# Minibinder swaps against an IS111A/IS1328/IS1533 transposase domain

An aspartate stood out at this site, a negative charge among strands rich in leucine and isoleucine. It belonged to the target, a Pseudomonadota protein containing the IS111A/IS1328/IS1533 transposase N-terminal domain. All structures and binding effects here were predicted by computer, and none was measured in a laboratory.

Target sequence: MPNAPLQPVATLGIDIGKNSFHLIGLDARGAIVLRQKLSRGQVEQRLVNMPTCLIGMEACVGAHHLSRQLLALGHDVKLIPLSS

Starting binder, 93 residues: EEEEEEEEEEEEFDEEFDEDYEIYRLFLLNVLAQVEEKMKAGKKGKKPSIKAYRKIAKKRALSFAKRLGGNKKLQKWVLRKIDRFFDNYEANQ

Backbone model:
């Protein structure tokens, strides 16, 4: 499949790294239809331009600001505790 | 220093910085968000039990791991994270 999304993103996982954000979007059947590594500003722009979806994000201090921005855009955000 | 079949007793270190673990972390975030949404949206007396949701999450994660050629150590890691999530969820009910 090409990198451009050909199917709607049903859910989006966002992992917050030190200097970047890693994204994997899955369609309704669980296939990867989006995979990107983005800066914070790029994440915000990407999600402004996406249809609303369910977002899973690691529950950490850095996630709260982004979570509020994504909720304001209409996305449904779940903070998932994946601590070691 | 990760040897899947090796009995090196390096279970102490976390492989979350490995690119393979990054893909699984992102997948887990997707799957667990979906399951949590269903658990919170379901009506009383009609939704599956938490035990059923744990089983569903594990099946999906293992299916995903097989599609990516994941090794047994990655599969065990994924199952541990799912169990940790559900154990925590139950403790906070």
């Amino acid at each position: 499949m090409p990198n451009a999304p050909l199917q709607p993103v049903a859910t989006l996982g966002i992992d917050i790294g030190k200097n970047s954000f890693h994204l994997i979007g899955l369609d309704a059947r669980g296939a990867i239809v989006l995979r990107q590594k983005l800066s914070r500003g790029q994440v915000e722009q990407r999600l402004v331009n996406m249809p609303t979806c369910l977002i899973g994000m690691e529950a950490c201090v850095g996630a709260h600001h982004l979570s509020r921005q994504l909720l304001a855009l209409g996305h449904d955000v779940k903070l998932i505790p994946l601590s070691s | 220093e990760e040897e899947e079949e090796e009995e090196e007793e390096e279970e102490e270190f976390d492989e979350e910085f490995d690119e393979d673990y990054e893909i699984y972390r992102l997948f887990l975030l997707n799957v667990l968000a979906q399951v949590e949404e269903k658990m919170k949206a379901g009506k009383k007396g009609k939704k599956p039990s938490i035990k059923a949701y744990r089983k569903i999450a594990k099946k999906r994660a293992l299916s995903f791991a097989k599609r990516l050629g994941g090794n047994k150590k990655l599969q065990k890691w994924v199952l541990r994270k799912i169990d940790r999530f559900f154990d925590n969820y139950e403790a906070n009910q």

The aspartate was target D15. The binder's second helix lay across the strands, with positions 22 and 25 beside D15, positions 26 to 33 over a largely nonpolar stretch, and position 37 near target L54, D76 and K78. Every swap was made in the binder. Each trial was compared with the reference, the best design up to that point.

## Trial 1: E37M and F64A

Relative to the reference, E37M with F64A seemed to leave predicted complex formation unaffected. At the far end of the helix, M37 kept the contact with target L54 but gave up both a salt bridge to target K78 and an unfavorable approach to target D76, changes that may have canceled. In the third helix, A64 lost the phenylalanine's contact with target I32. Neither swap was kept.

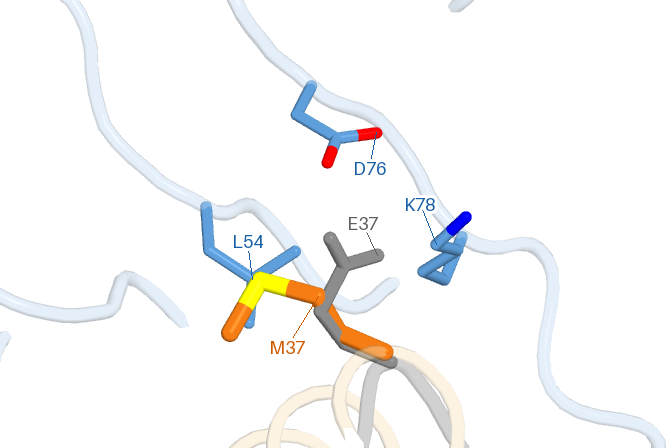
E37M with target L54, D76 and K78, showing the old side chain in gray, the new one in orange and target residues in blue. Dashes in these pictures mark polar contacts in a single prediction; the text follows the consensus of the predictions, so the two can differ.

## Trial 2: F27H and L32F

The F27H/L32F variant was probably the stronger binder, by prediction. F32 kept the leucine's contact with target I80 and also reached target L82, while H27 only grazed target L26, where the phenylalanine had rested. Binder N30 lost a hydrogen bond to the backbone of target G13. The broader nonpolar surface at 32 was a plausible source of the gain, though neither swap was tested alone. Both entered the reference.

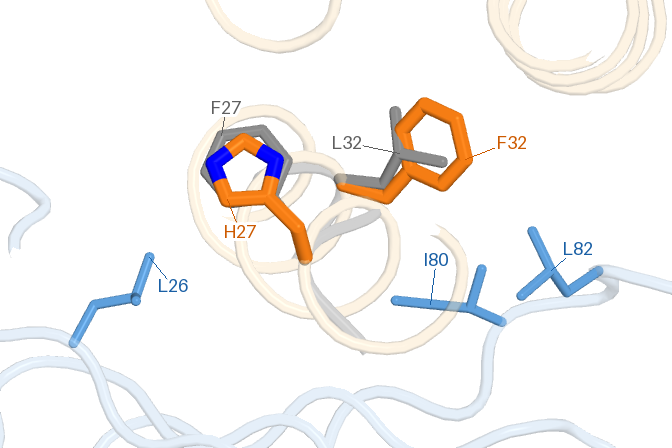
L32F and F27H with target L26, I80 and L82.

## Trial 3: I23D and L26I

According to the model, I23D with L26I likely diminished binding. D23 still touched target I24, and its contact with target R35 became a salt bridge. Binder I26 lost target I14 and L23 but picked up G13, whose backbone again bonded to binder N30. A charge beside nonpolar I24 may have cost more in shed water than the salt bridge repaid. The pair was dropped.

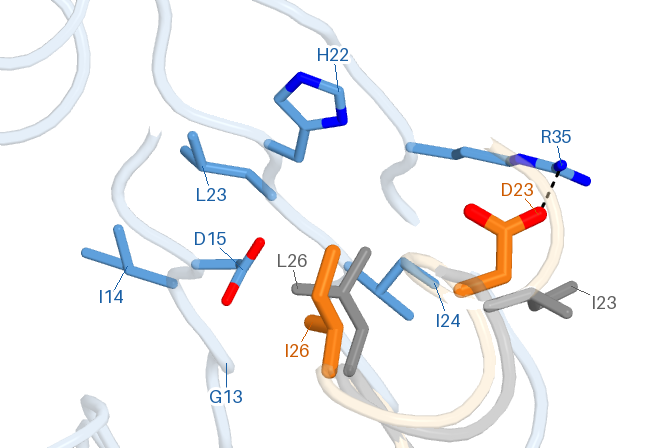
L26I and I23D with target G13, I14, D15, H22, L23, I24 and R35.

## Trial 4: D18R and E22H

Checked in silico, D18R with E22H looked like a downgrade. Loop position 18 had no lasting target contact with either side chain. Binder E22 had lain against target H22 and hydrogen-bonded to it, whereas the new histidine bonded only to target D15. Losing touch with target H22 may have mattered, and the reference stayed as it was.

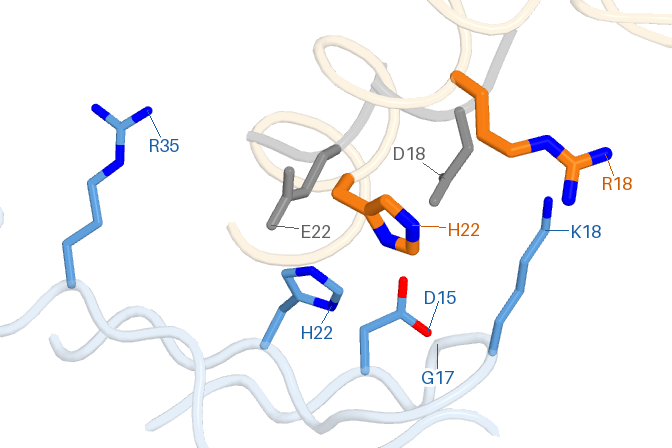
E22H and D18R with target D15, H22 and R35.

## Trial 5: R25N and L29I

R25N with L29I probably meant a large loss in predicted affinity. The variant could not be placed reliably on the target, so there were no new contacts to read. In the reference, R25 paired with target D15 and touched L82, while L29 nestled among target D15, G56, M57, E58, I80 and L82. Removing the charge or branching the side chain next to the backbone could each have upset this central patch. Both swaps were discarded.

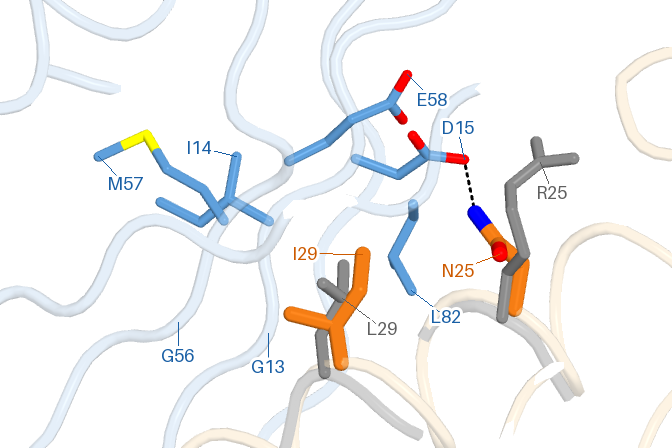
L29I and R25N with target G13, I14, D15, G56, M57, E58 and L82.

## Trial 6: D18Y and I23D

D18Y with I23D seemed to strongly disfavor the modelled complex. Y18 stayed clear of the target, and D23 again touched target I24 and paired with R35. This second setback with D23 suggested that the salt bridge was a poor substitute for isoleucine, although the contacts did not explain why the drop was larger this time. Neither swap was carried forward.

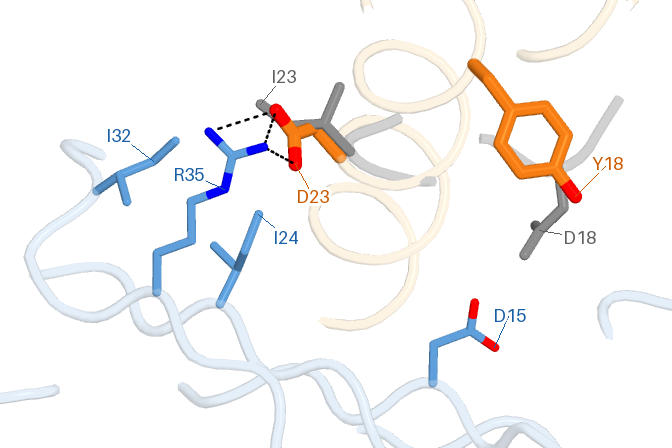
I23D and D18Y with target D15, I24, I32 and R35.

## Trial 7: N30S and A33V

Versus the reference, the N30S/A33V variant was predicted to be a much weaker binder. It had no dependable binding orientation. N30 had sat against target T11, L12 and L26, hydrogen-bonding to T11 and the backbones of L12 and I24, while A33 had fitted against target L54 and K78. Serine may have left a gap, or valine may have crowded a tight spot. The reference was unchanged.

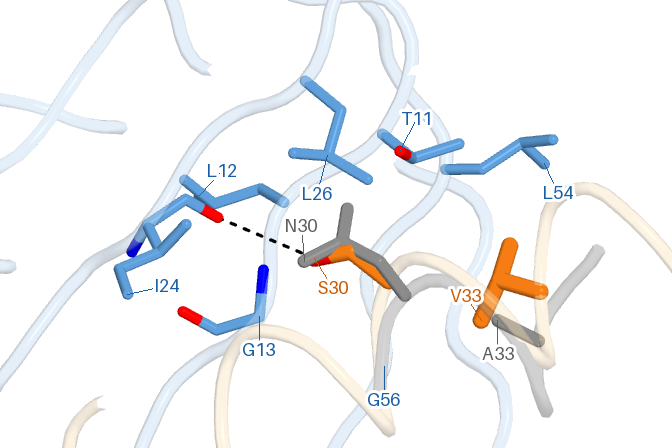
N30S and A33V with target T11, L12, G13, I24, L26, L54 and G56.

## Trial 8: E22R and E36L

From what the model said, E22R with E36L likely enhanced binding. R22 gave up the glutamate's hydrogen bond to target H22 but still lay against that residue, and it formed a salt bridge with target D15. L36 settled against target K78, where the glutamate had only skimmed K78 and I80. Both made chemical sense, since arginine complements an acid and leucine suits a lysine's hydrocarbon stem. They joined the reference together, their separate shares unknown.

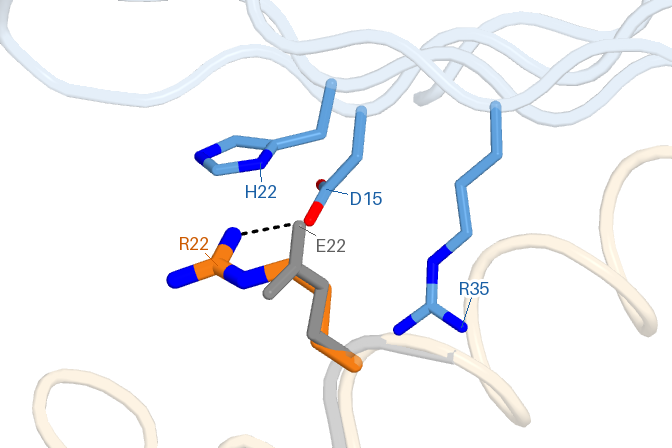
E22R with target D15, H22 and R35.

## Trial 9: L29T and E37D

In silico, L29T with E37D looked like a step down. The smaller T29 touched target G56 and M57 but no longer reached E58, I80 or L82. D37 stayed by target L54 and the like-charged D76 while losing the salt bridge to K78. Nearby, binder L26 lost target L23 and binder N30 lost some contact with L12, though binder F85 gained P81. An underfilled pocket and uncompensated repulsion were both plausible causes, and the pair was dropped.

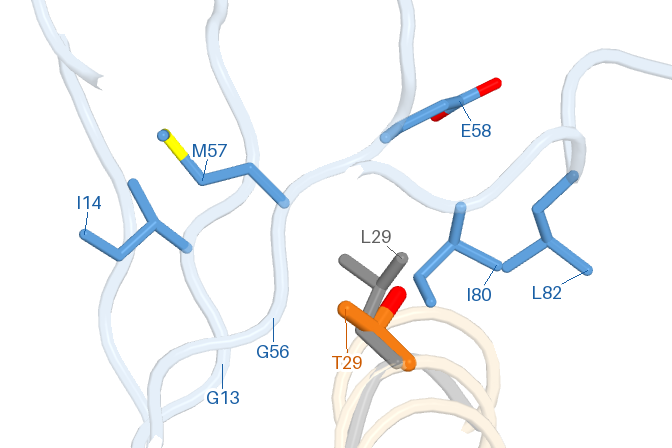
L29T with target G13, I14, G56, M57, E58, I80 and L82.

## Trial 10: L26V and A33L

The computed reading of L26V with A33L was a probable steep loss in affinity. V26 lost target I14 and L23 and gained G13. L33 added target T11, I55, G56 and I80 to the alanine's L54 and K78. Other contacts shifted too: binder L29 lost target E58, and binder E37 lost its salt bridge to K78. Despite its extra contacts, the bulkier residue at 33 may have wedged the helix out of place. Neither swap was kept.

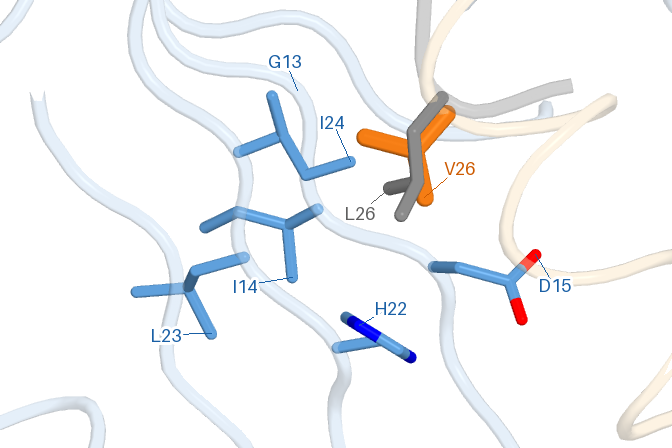
L26V with target G13, I14, D15, H22, L23 and I24.

## Trial 11: R25Q and L26E

Relative to the reference, R25Q with L26E seemed to sharply disfavor predicted complex formation. Q25 hydrogen-bonded to target D15 and E58 but lacked the arginine's salt bridge and its contact with L82. E26 lost target I14 and L23 and brought a negative charge up to D15. Binder N30 also lost its hydrogen bonds to target T11 and L12. Together the swaps replaced attraction to D15 with repulsion, a likely reason for the result. Both were discarded.

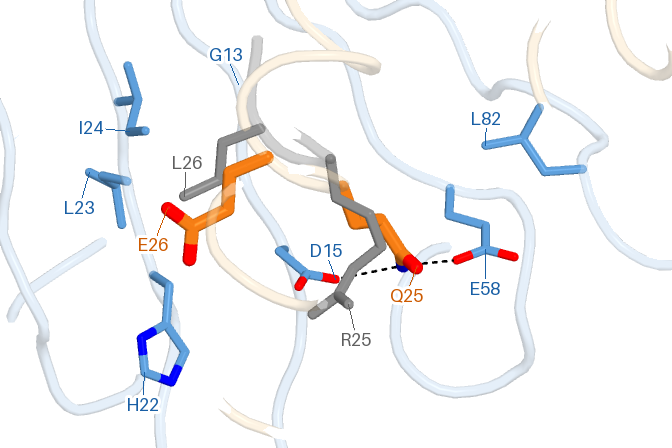
L26E and R25Q with target G13, D15, H22, L23, I24, E58 and L82.

## Trial 12: R22S and I23K

The R22S/I23K variant was probably a far weaker binder in the model. S22 lost the salt bridge and scarcely reached target D15 or H22. K23 gave up the contact with target I24 and put a positive charge near target R35. Either the lost pairing or the new repulsion could have been responsible, and the reference stood.

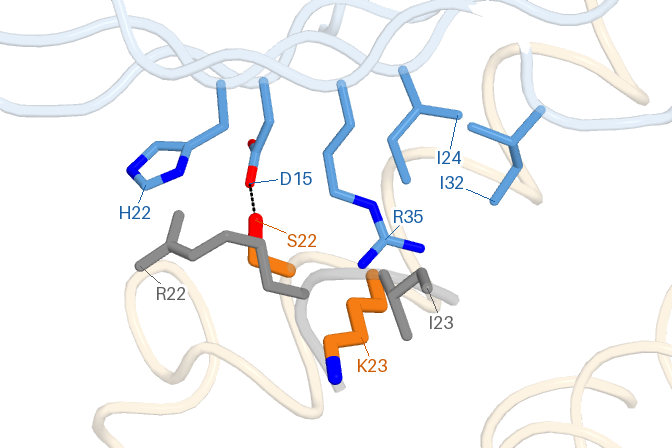
I23K and R22S with target D15, H22, I24, I32 and R35.

## Trial 13: N30Y and F32V

By the model's account, N30Y with F32V likely diminished binding greatly. No trustworthy arrangement of the complex emerged. Tyrosine may have been too large for the asparagine's place by target T11, L12 and L26, and valine too short to span target I80 and L82 as phenylalanine had. The swaps were not carried forward.

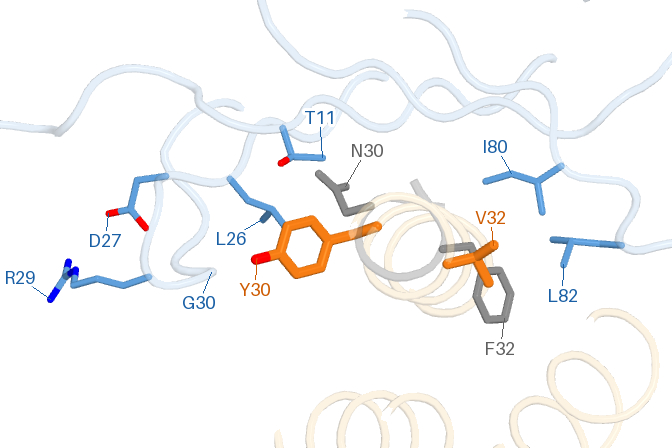
N30Y and F32V with target T11, L26, I80 and L82.

## Trial 14: N30I and E37R

Checked in silico, N30I with E37R looked like an upgrade. I30 gave up the asparagine's hydrogen bonds and fitted against target T11, L12, G13, I24 and L26, which suggested that a medium-sized nonpolar group suited this spot. R37 kept target L54 and shed both the K78 salt bridge and the repulsion from D76. In the fourth helix, binder K81 gained a hydrogen bond to the backbone of target S84, and binder F85 reached P81. Both swaps entered the reference, with neither isolated as the cause.

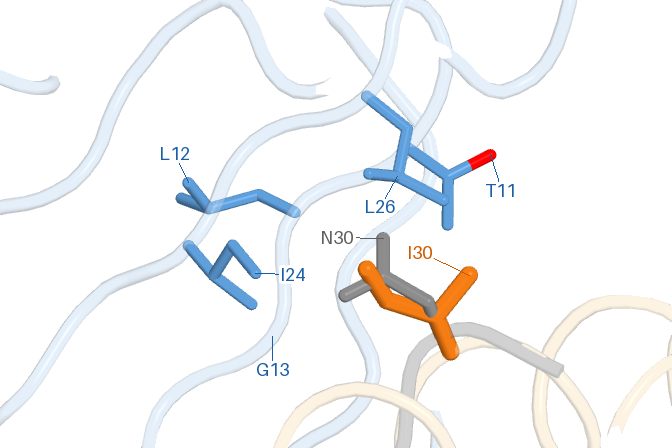
N30I with target T11, L12, G13, I24 and L26.

## Trial 15: E3D and L26I

E3D with L26I probably made no real difference to predicted affinity. Loop position 3 stayed away from the target. I26 kept target G13, D15, H22 and I24 but lost I14 and L23, and binder K81 lost target L82. Isoleucine was therefore tolerated at 26 in this background, which pointed toward I23D as the trouble in trial 3. The reference kept E3 and L26.

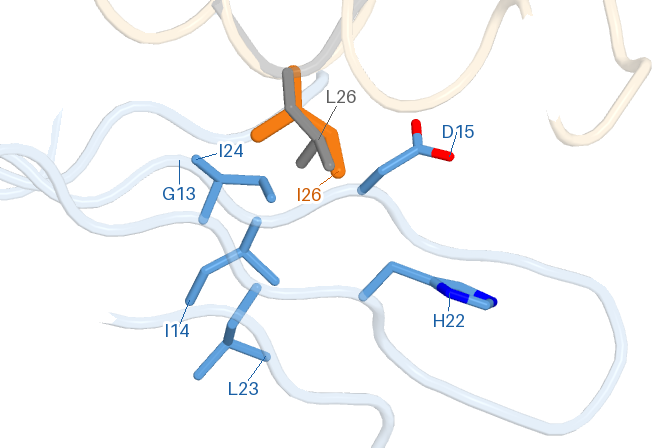
L26I with target G13, I14, D15, H22, L23 and I24.

## Trial 16: E3D and K40R

E3D with K40R seemed to leave the modelled complex about as favorable as before. Neither position 3 nor position 40, farther along the second helix, held a lasting target contact before or after. Both swaps also preserved charge, so little change was to be expected. Neither was kept.

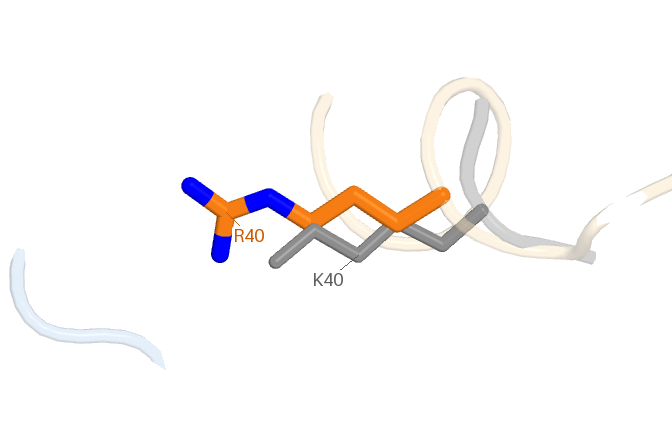
K40R, with no target residue close enough to be drawn.

## Trial 17: F32W and A33R

Versus the reference, the F32W/A33R variant was predicted to be much the weaker binder. Its position on the target was too uncertain to give contacts. F32 had rested on target I80, and A33 against L54 and K78. Both replacements added bulk, and arginine would also have brought a positive charge toward K78, so crowding or repulsion was plausible. The pair was dropped.

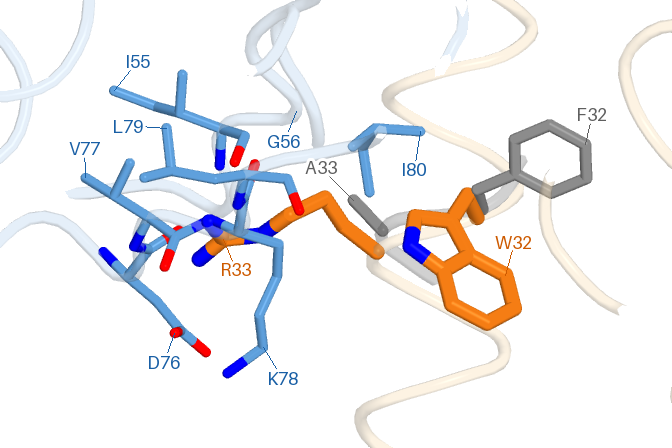
A33R and F32W, with the variant laid onto the earlier design's pose beside target I55, G56, D76, K78 and I80.

## The final design

The best design came from trial 14 and carried E22R, F27H, N30I, L32F, E36L and E37R. It was predicted to bind far better than the start, with a confidently modelled interface.

Final sequence: EEEEEEEEEEEEFDEEFDEDYRIYRLHLLIVFAQVLRKMKAGKKGKKPSIKAYRKIAKKRALSFAKRLGGNKKLQKWVLRKIDRFFDNYEANQ

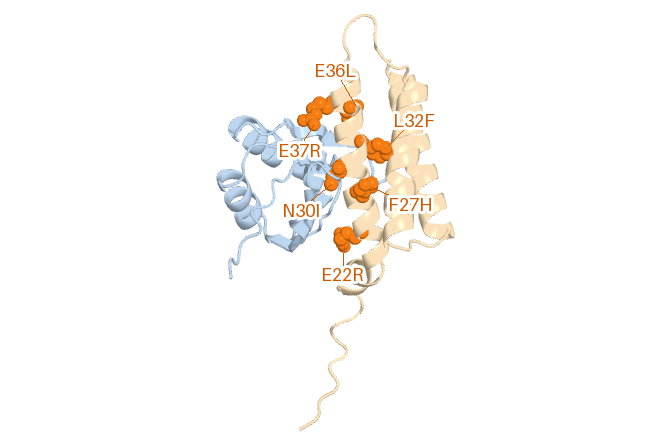
The whole final complex, with the target in pale blue, the binder in pale orange and side chains that differ from the start as orange spheres.

## What the predictions favored

The second helix carried the interface, supported by binder E15 at target K37, binder F64 at target I32, and binder K81 and F85 along the target's tail. Because swaps came in pairs, preferences at single positions remained inferences.

Near target D15 and E58, the predictions favored arginine at binder positions 22 and 25. Across the middle they favored nonpolar side chains of fitting size: isoleucine at 23 and 30, leucine or isoleucine at 26, leucine at 29 and phenylalanine at 32. Position 33 seemed to need a small residue, since every variant that enlarged the alanine fared far worse. At the far end, the favored design had leucine at 36 against target K78 and arginine at 37 against L54, with no need for a salt bridge to K78.

The predictions argued against either charge at binder position 23, an acid at 26, isoleucine or threonine at 29, serine or tyrosine at 30, and added bulk at 33.